Designing a nanobody against a Halomicrobium SelT/SelW/SelH family protein

The site on this SelT/SelW/SelH family protein from Halomicrobium posed a problem of mixed chemistry. A short, largely nonpolar stretch containing proline, cysteine, glycine and phenylalanine ran straight into helical residues of both charges, with acidic loops nearby. A binder had to cover the nonpolar part without stripping water from charged groups and leaving them unpartnered.

The target sequence was: MSTVEIEYCVPCGFRERAIEMSEAILNGCERELDELSLVMGDHGVFRVNVDGETVYDKAEDSAELDEVVRTVRSAL

The starting nanobody, a 116-residue VHH, was: QVQLQESGGGLVQAGGSLRLSCVASGRLDDDTSVVWFRQAPGKERKFVAAILDGITYYAESVKGRFTISRDNAKNTVHLQMNSLKPEDTAVYYCHSYNRYTGPSYWGKGTQVTVSS

Co-folded model of the target and the binder:
């Protein structure tokens, strides 16, 4: 019974990556989640939280989707 | 299609200032975000600052030292960099992203080197 949040910087152009990340997490973990949400931010943020704990935090325009999904799965 | 050209980089002593400019070949509207990223050798590109619809955003590491501004009449975005530190050394890239039409555009970058 877990909640995932993806927080992303709107003005940085991270929306498409956040959507791709959400799809990847759902493909790998959907049956184990109660909620997945996108949270809009504004200072270069790209962060993934599982049950309130940050498991991925890179203020960068690059992230490997498979790496993040593995990290989320390990935290469930 | 928008083309972006950065200028204003160079070598400066720690504590000094530089002003970067990003000139766009096409019109930048209120729905287009202009973003500065920087990339140090061997590192990934990192967000520095953005301006969208007159609202400015900064990475925590540069807040209070850098100022982004837009001159719509000249299709130019500036990054005023004050109190420079050696850790600010990087290639600085101008990036534009229109939130409705999707494609992003990148400049070729301008080198900033801050010596101690």

All structures and effects described here were computed, and none was measured by experiment. Residues are numbered sequentially along each chain, without an antibody numbering scheme.

In the starting model, binder residues S33, L52 and Y57 gathered around target P11, while V35 and F47 lay against target C12. From CDR3, Y97 covered target G13 and R99 made a backbone hydrogen bond to target R15. In the framework, F37 met target F14, and E44 and R45 reached the loop carrying target E60 and D61. Every change was made in the binder, and each variant was compared with its parent sequence, the best design at that point.

The predicted effect of S to G at position 33, in CDR1, was neutral. Serine had touched target P11 and hydrogen-bonded to its backbone. Glycine made no lasting contact, but binder Y97 now lay against that proline and bonded to the backbone of target V10 and P11, which may have offset the loss. The parent sequence was retained.

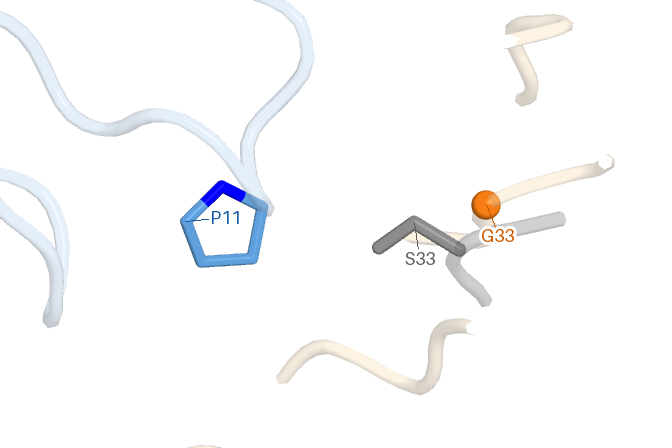
S to G at position 33 beside target P11, with the old side chain in gray, the new in orange and target residues in blue. Here and below, any dashes link polar atoms that lie close in one sampled model; the text goes by what most predictions agree on, which may be fewer bonds.

Our calculations indicated that D to T at position 29 in CDR1, with I to R at position 55 and Y to D at position 57 in CDR2, was about neutral toward complex formation. Of the three old residues, only Y57 had made steady contact, against target P11 and D42. The variant could not be placed reliably, so the tie had no structural explanation, and the changes were not kept.

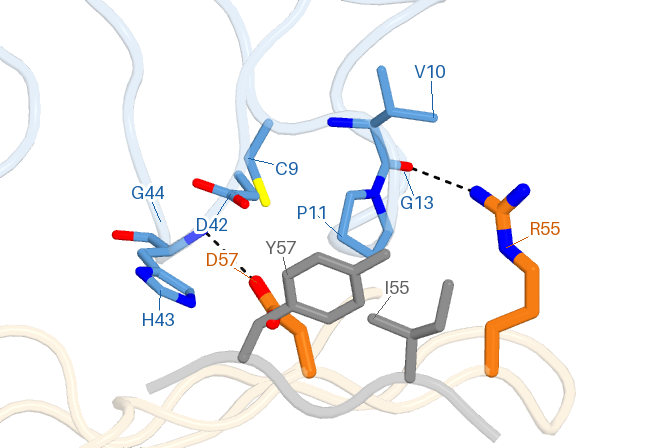
Y to D at position 57 and I to R at position 55, with target P11, D42 and H43.

Relative to the parent sequence, Y to D at position 57, with Y to R at position 97 and N to D at position 98 in CDR3, made a better predicted binder. D57 stayed against target P11 and hydrogen-bonded to both the side chain and backbone of target H43, despite the like charge of target D42 nearby. R97 still covered target G13 and added a salt bridge to target D61, while position 98 remained out of contact.

The nanobody also shifted. Its S33 now leaned on target C12 instead of P11, F37 moved from target F14 to A59, and R99 lost its bond to target R15. The new polar pairings plausibly helped, although no single change could be credited. All three were carried forward.

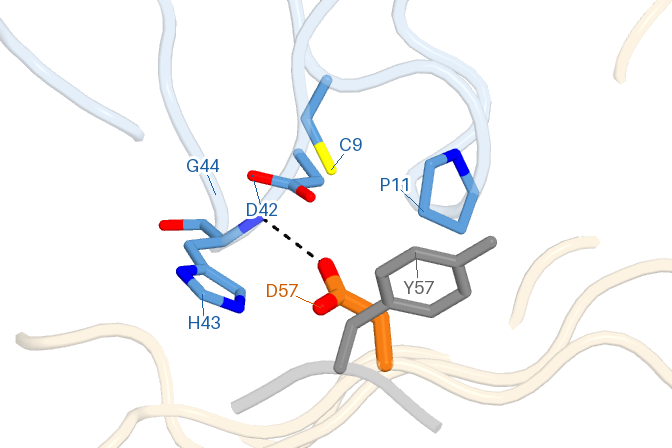
Y to D at position 57, with target P11, D42, H43 and G44.

After S to E at position 33 and S to T at position 104 in CDR3, the binder was predicted to hold the target far more loosely than the parent sequence did. S33 had bonded to the backbone of target P11 and C12, and S104 to target D61. No dependable complex emerged. A longer, charged side chain would probably fit badly against that backbone, but the two changes were not separated, and both were dropped.

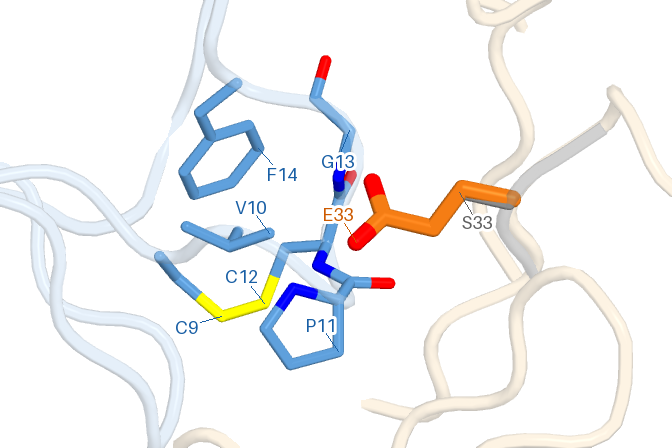
S to E at position 33, overlaid on the parent pose, with target P11, C12 and G13.

The binder with D to E at position 57 and Y to W at position 58, both in CDR2, greatly underperformed the parent sequence in the calculations. Both old residues had hydrogen-bonded to target H43, Y58 through its backbone. An extra methylene or a bulkier ring might have upset that geometry, though the variant's placement was too uncertain to tell. The parent sequence stood.

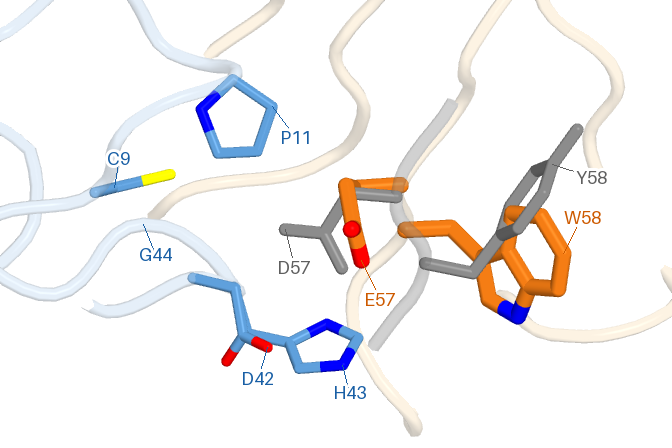
D to E at position 57 and Y to W at position 58, with target P11, D42 and H43.

The computed effect of S to G at position 33, now judged against the parent sequence carrying D57, R97 and D98, was an improvement. Glycine gave up the serine's hydrogen bonds and only grazed target P11, C12 and G13, but binder H95 gained contact with target F14, and R97 with target R17. Removing the side chain may have let CDR3 settle against the helix. The same change had been neutral earlier, so its value apparently depended on the surrounding interface. G33 was kept.

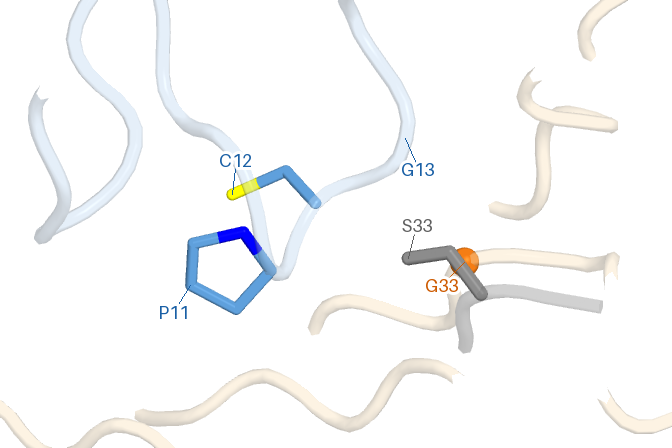
S to G at position 33, with target P11, C12 and G13.

Our calculations indicated that G to E at position 33, with I to T at position 51 in CDR2, strongly disfavored complex formation. G33 had skimmed target P11 through G13, and I51 had just reached target P11. The variant had no well-defined binding mode and was discarded. Glutamate at position 33 was again a suspect, though again it had not been tested alone.

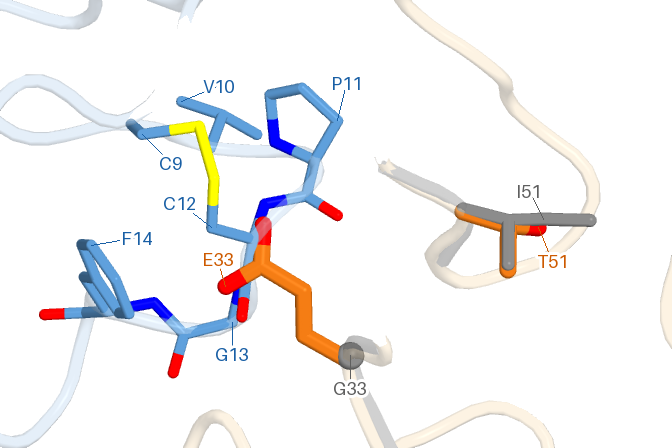
G to E at position 33 and I to T at position 51, overlaid on the parent pose, with target C9 through F14.

Relative to the parent sequence, G to H at position 33 with A to I at position 50 in CDR2 made a much poorer predicted binder. A50 had rested on target C12, with G33 close by. Enlarging two small residues there could have crowded the cysteine, but there was no trustworthy structure to confirm it. Neither change was kept.

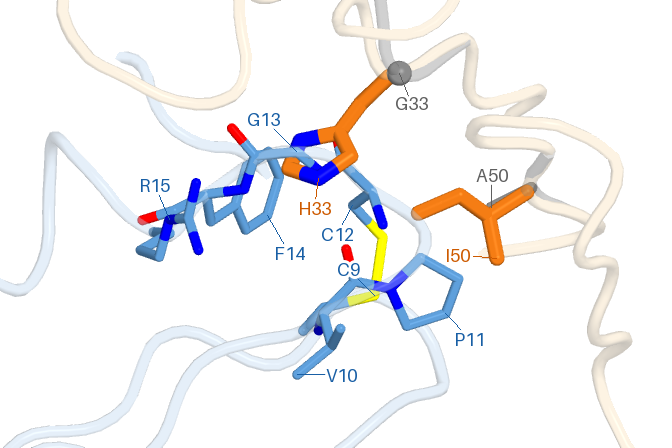
G to H at position 33 and A to I at position 50, overlaid on the parent pose, with target C9 through R15.

After R to Y at position 97, which restored the starting residue, the modelled binder held the target more loosely. Arginine had lain along target F14 and R17. Tyrosine instead covered target P11 through G13 and bonded to the backbone of target V10 and P11, while binder H95 lost target F14. Contact around the phenylalanine seemed to be worth more than the new hydrogen bonds, even with two arginines close together. R97 stayed.

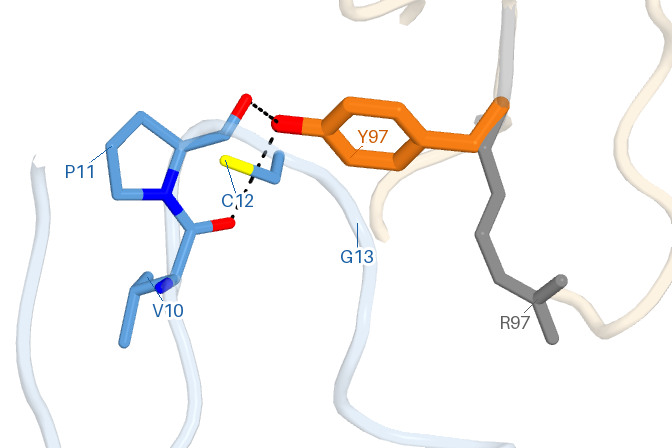
R to Y at position 97, with the parent overlaid on the new pose and target V10 through G13 drawn.

The binder with P to G at position 103 and S to G at position 104, both in CDR3, was predicted to outbind the parent sequence. Proline had made no steady contact, serine had only brushed target D61, and neither glycine engaged the target. The contacts did not explain the gain, although greater backbone freedom was one possibility. Both glycines were carried forward.

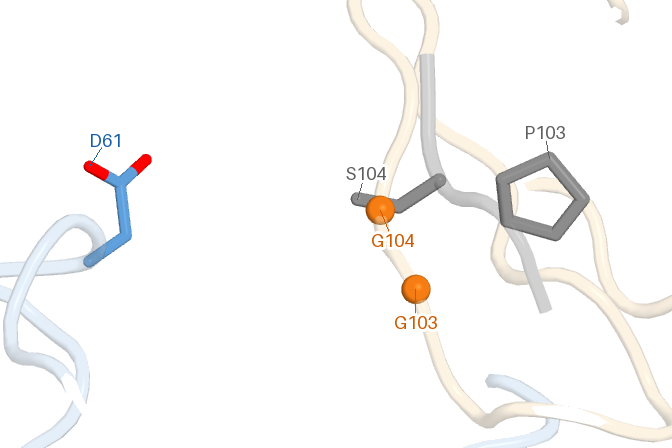
P to G at position 103 and S to G at position 104, with target D61.

The effect of D to T at position 29 with Y to G at position 58 was an improvement in predicted binding. Position 29 remained out of contact, and G58 preserved the backbone hydrogen bond to target H43, which needed no side chain. Elsewhere, binder F37 regained target A59, while R99 settled on target G13 and formed a main-chain hydrogen bond with target E16. The benefit therefore looked indirect and could not be assigned to either change. This variant became the parent sequence.

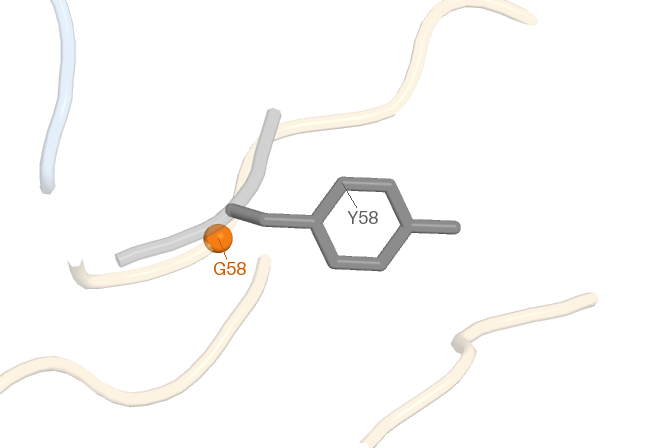
Y to G at position 58, with no target residue near enough to be drawn.

Our calculations indicated that I to S at position 51, R to P at position 99 and G to L at position 104 together strongly disfavored complex formation. S51 grazed target P11 as isoleucine had. P99 lost both target G13 and the main-chain bond to target E16, perhaps because proline restricts the backbone and lacks an amide hydrogen. L104 reached target R17 and L52 reached target G13, but R97 left target F14 and F37 left target A59. The variant was set aside.

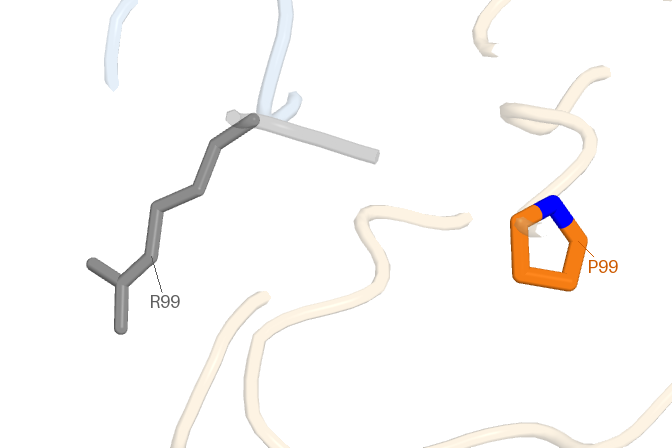
R to P at position 99, with the parent overlaid on the new pose and no target residue near enough to be drawn.

Relative to the parent sequence, G to A at position 33, R to Y at position 97 and Y to L at position 100 made a far poorer binder in the calculations. In the parent, R97 now formed salt bridges with target E16 and D61 while touching target F14 and R17, Y100 lay against target R15, and G33 skimmed target C12 and G13. Lost charge pairing and an added methyl group could both have mattered, but the complex was not reliably modelled. None of the changes was kept.

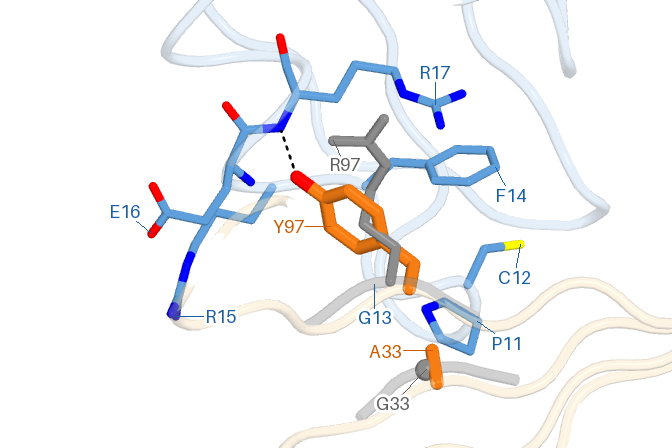
R to Y at position 97 and G to A at position 33, with target P11 through R17.

After V to D at position 35 in CDR1, I to M at position 51 and D to K at position 57, the binder was expected to hold the target far more loosely. V35 had given target C12 a nonpolar neighbor, I51 had grazed target P11, and D57 had bonded to target H43. Burying a carboxylate or losing the histidine's partner could each be costly, though no credible pose was available to distinguish them. The parent sequence was unchanged.

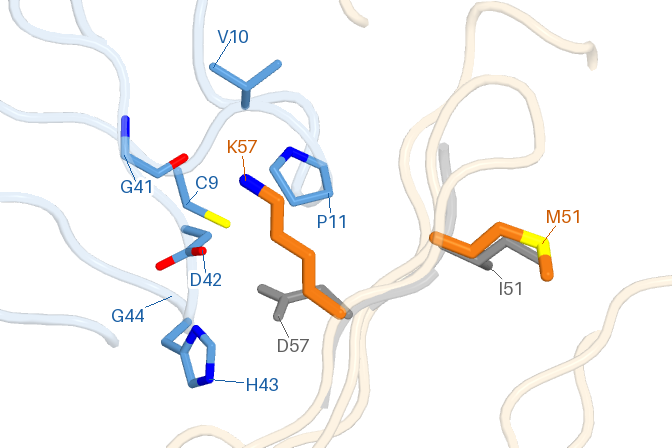
D to K at position 57 and I to M at position 51, overlaid on the parent pose, with target P11, D42 and H43.

The binder with L to G at position 52, in CDR2, fell far short of the parent sequence in predicted binding. Leucine's nonpolar contact with target P11 gave way to a main-chain hydrogen bond, and binder I55 moved against the proline. Meanwhile R99 lost target G13 and E16, and Y100 lost target R15. The leucine, which was retained, may thus have helped to seat CDR3 as well.

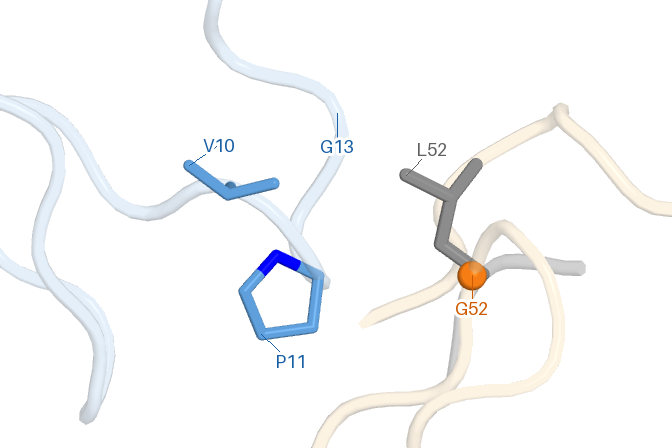
L to G at position 52, with target V10, P11 and G13.

The computed effect of R to Y at position 97 and Y to L at position 100, this time with G33 intact, was a reduction in binding. Y97 touched target G13, F14 and D61 and bonded to the backbone of target A59 and D61, but could form no salt bridges. L100 only brushed target R15 and E16, binder R99 moved against the like-charged target R15, and H95 lost target F14. The pair was not kept. The loss was smaller than when alanine at position 33 accompanied it, suggesting that even a methyl group there carried a cost.

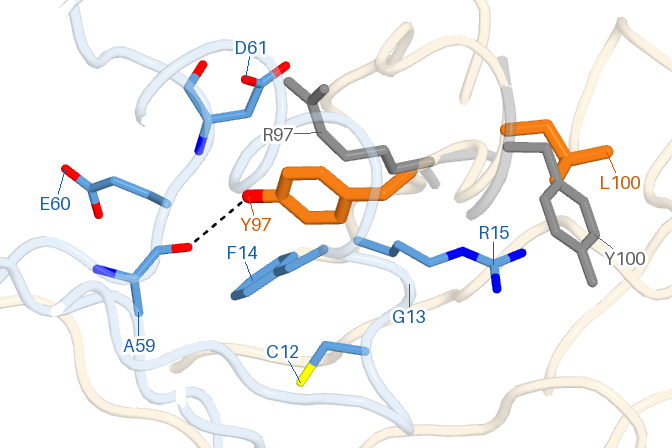
R to Y at position 97 and Y to L at position 100, with target F14, R15, A59 and D61.

Our calculations indicated that L to N at position 52 with Y to K at position 100 disfavored complex formation. Asparagine, close to leucine in size, still met target P11. Lysine lost the contact with target R15, possibly through charge repulsion. Binder R99 left target G13 and exchanged its main-chain bond to target E16 for a salt bridge. Either change could have been responsible, and both were dropped.

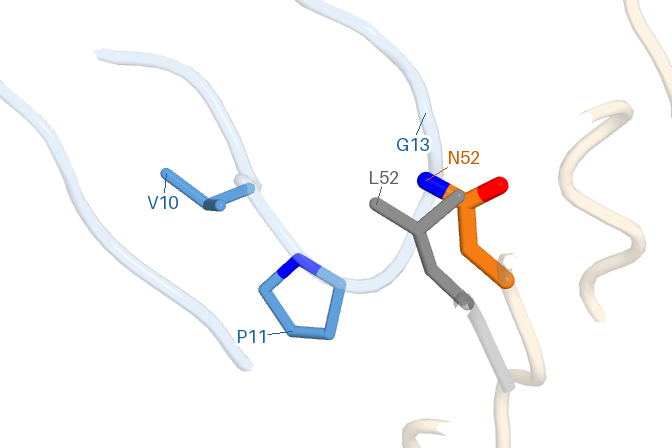
L to N at position 52, with target V10, P11 and G13.

Relative to the parent sequence, L to Y at position 52 made a much poorer predicted binder. The ring extended from target P11 across C12 and G13 and hydrogen-bonded to target R15. However, R99 and Y100 lost the same contacts as with glycine at this position, so tyrosine seemed to gain its ground at the expense of CDR3. Leucine stayed.

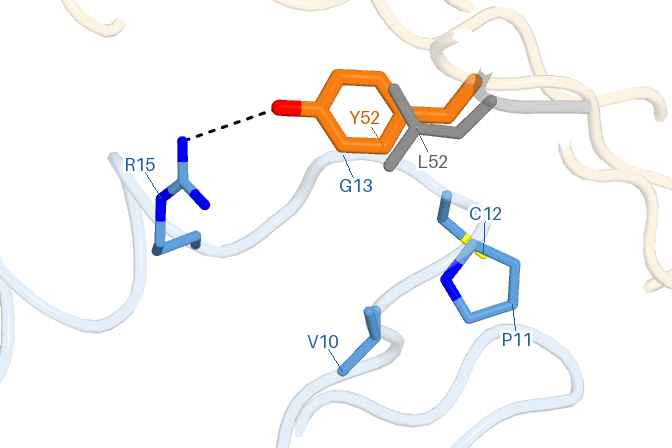
L to Y at position 52, with target P11, C12, G13 and R15.

The best design overall was the one that introduced T29 and G58, having inherited G33, D57, R97, D98, G103 and G104. It was predicted to bind far better than the starting nanobody, and its interface was modelled with confidence.

Its sequence was: QVQLQESGGGLVQAGGSLRLSCVASGRLTDDTGVVWFRQAPGKERKFVAAILDGITDGAESVKGRFTISRDNAKNTVHLQMNSLKPEDTAVYYCHSRDRYTGGGYWGKGTQVTVSS

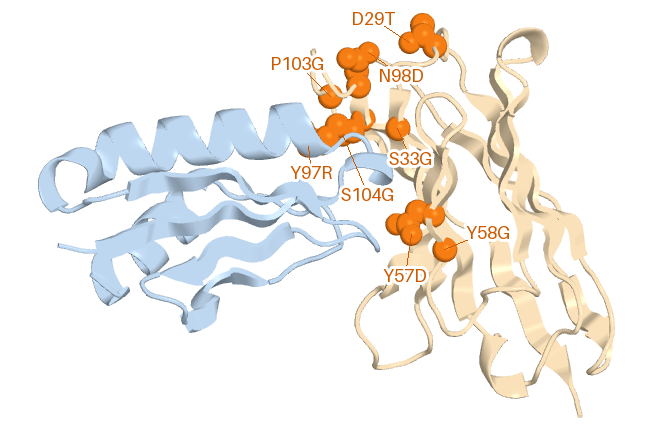
The whole final complex, with the target in pale blue, the binder in pale orange and side chains that differ from the start as orange spheres.

For this target, the predictions favored a close, nonpolar fit around target P11 and C12, supplied by binder V35, F47, A50 and L52, with glycine leaving room at position 33. Position 52 did best with a medium-sized aliphatic side chain. Target H43 was met by a short carboxylate at binder position 57 and by the backbone at position 58. Along the helix, arginine was preferred to tyrosine at position 97, where it joined binder H95 on target F14 and paired with target E16 and D61. Binder R99 supplied a main-chain bond to target E16, and Y100 an aromatic ring against target R15. Framework residues F37, E44 and W106 completed the interface at target A59, K58 and E60, respectively.

The predictions argued against removing or enlarging the side chain at position 52. Less directly, since these changes came in combinations, they also argued against bulk at positions 33 and 50, charge at 35, longer charged residues at 57, proline at 99 and loss of the ring at 100. New hydrogen bonds did not improve predicted binding when they came with the loss of CDR3's contacts along the target helix and nothing replaced those contacts.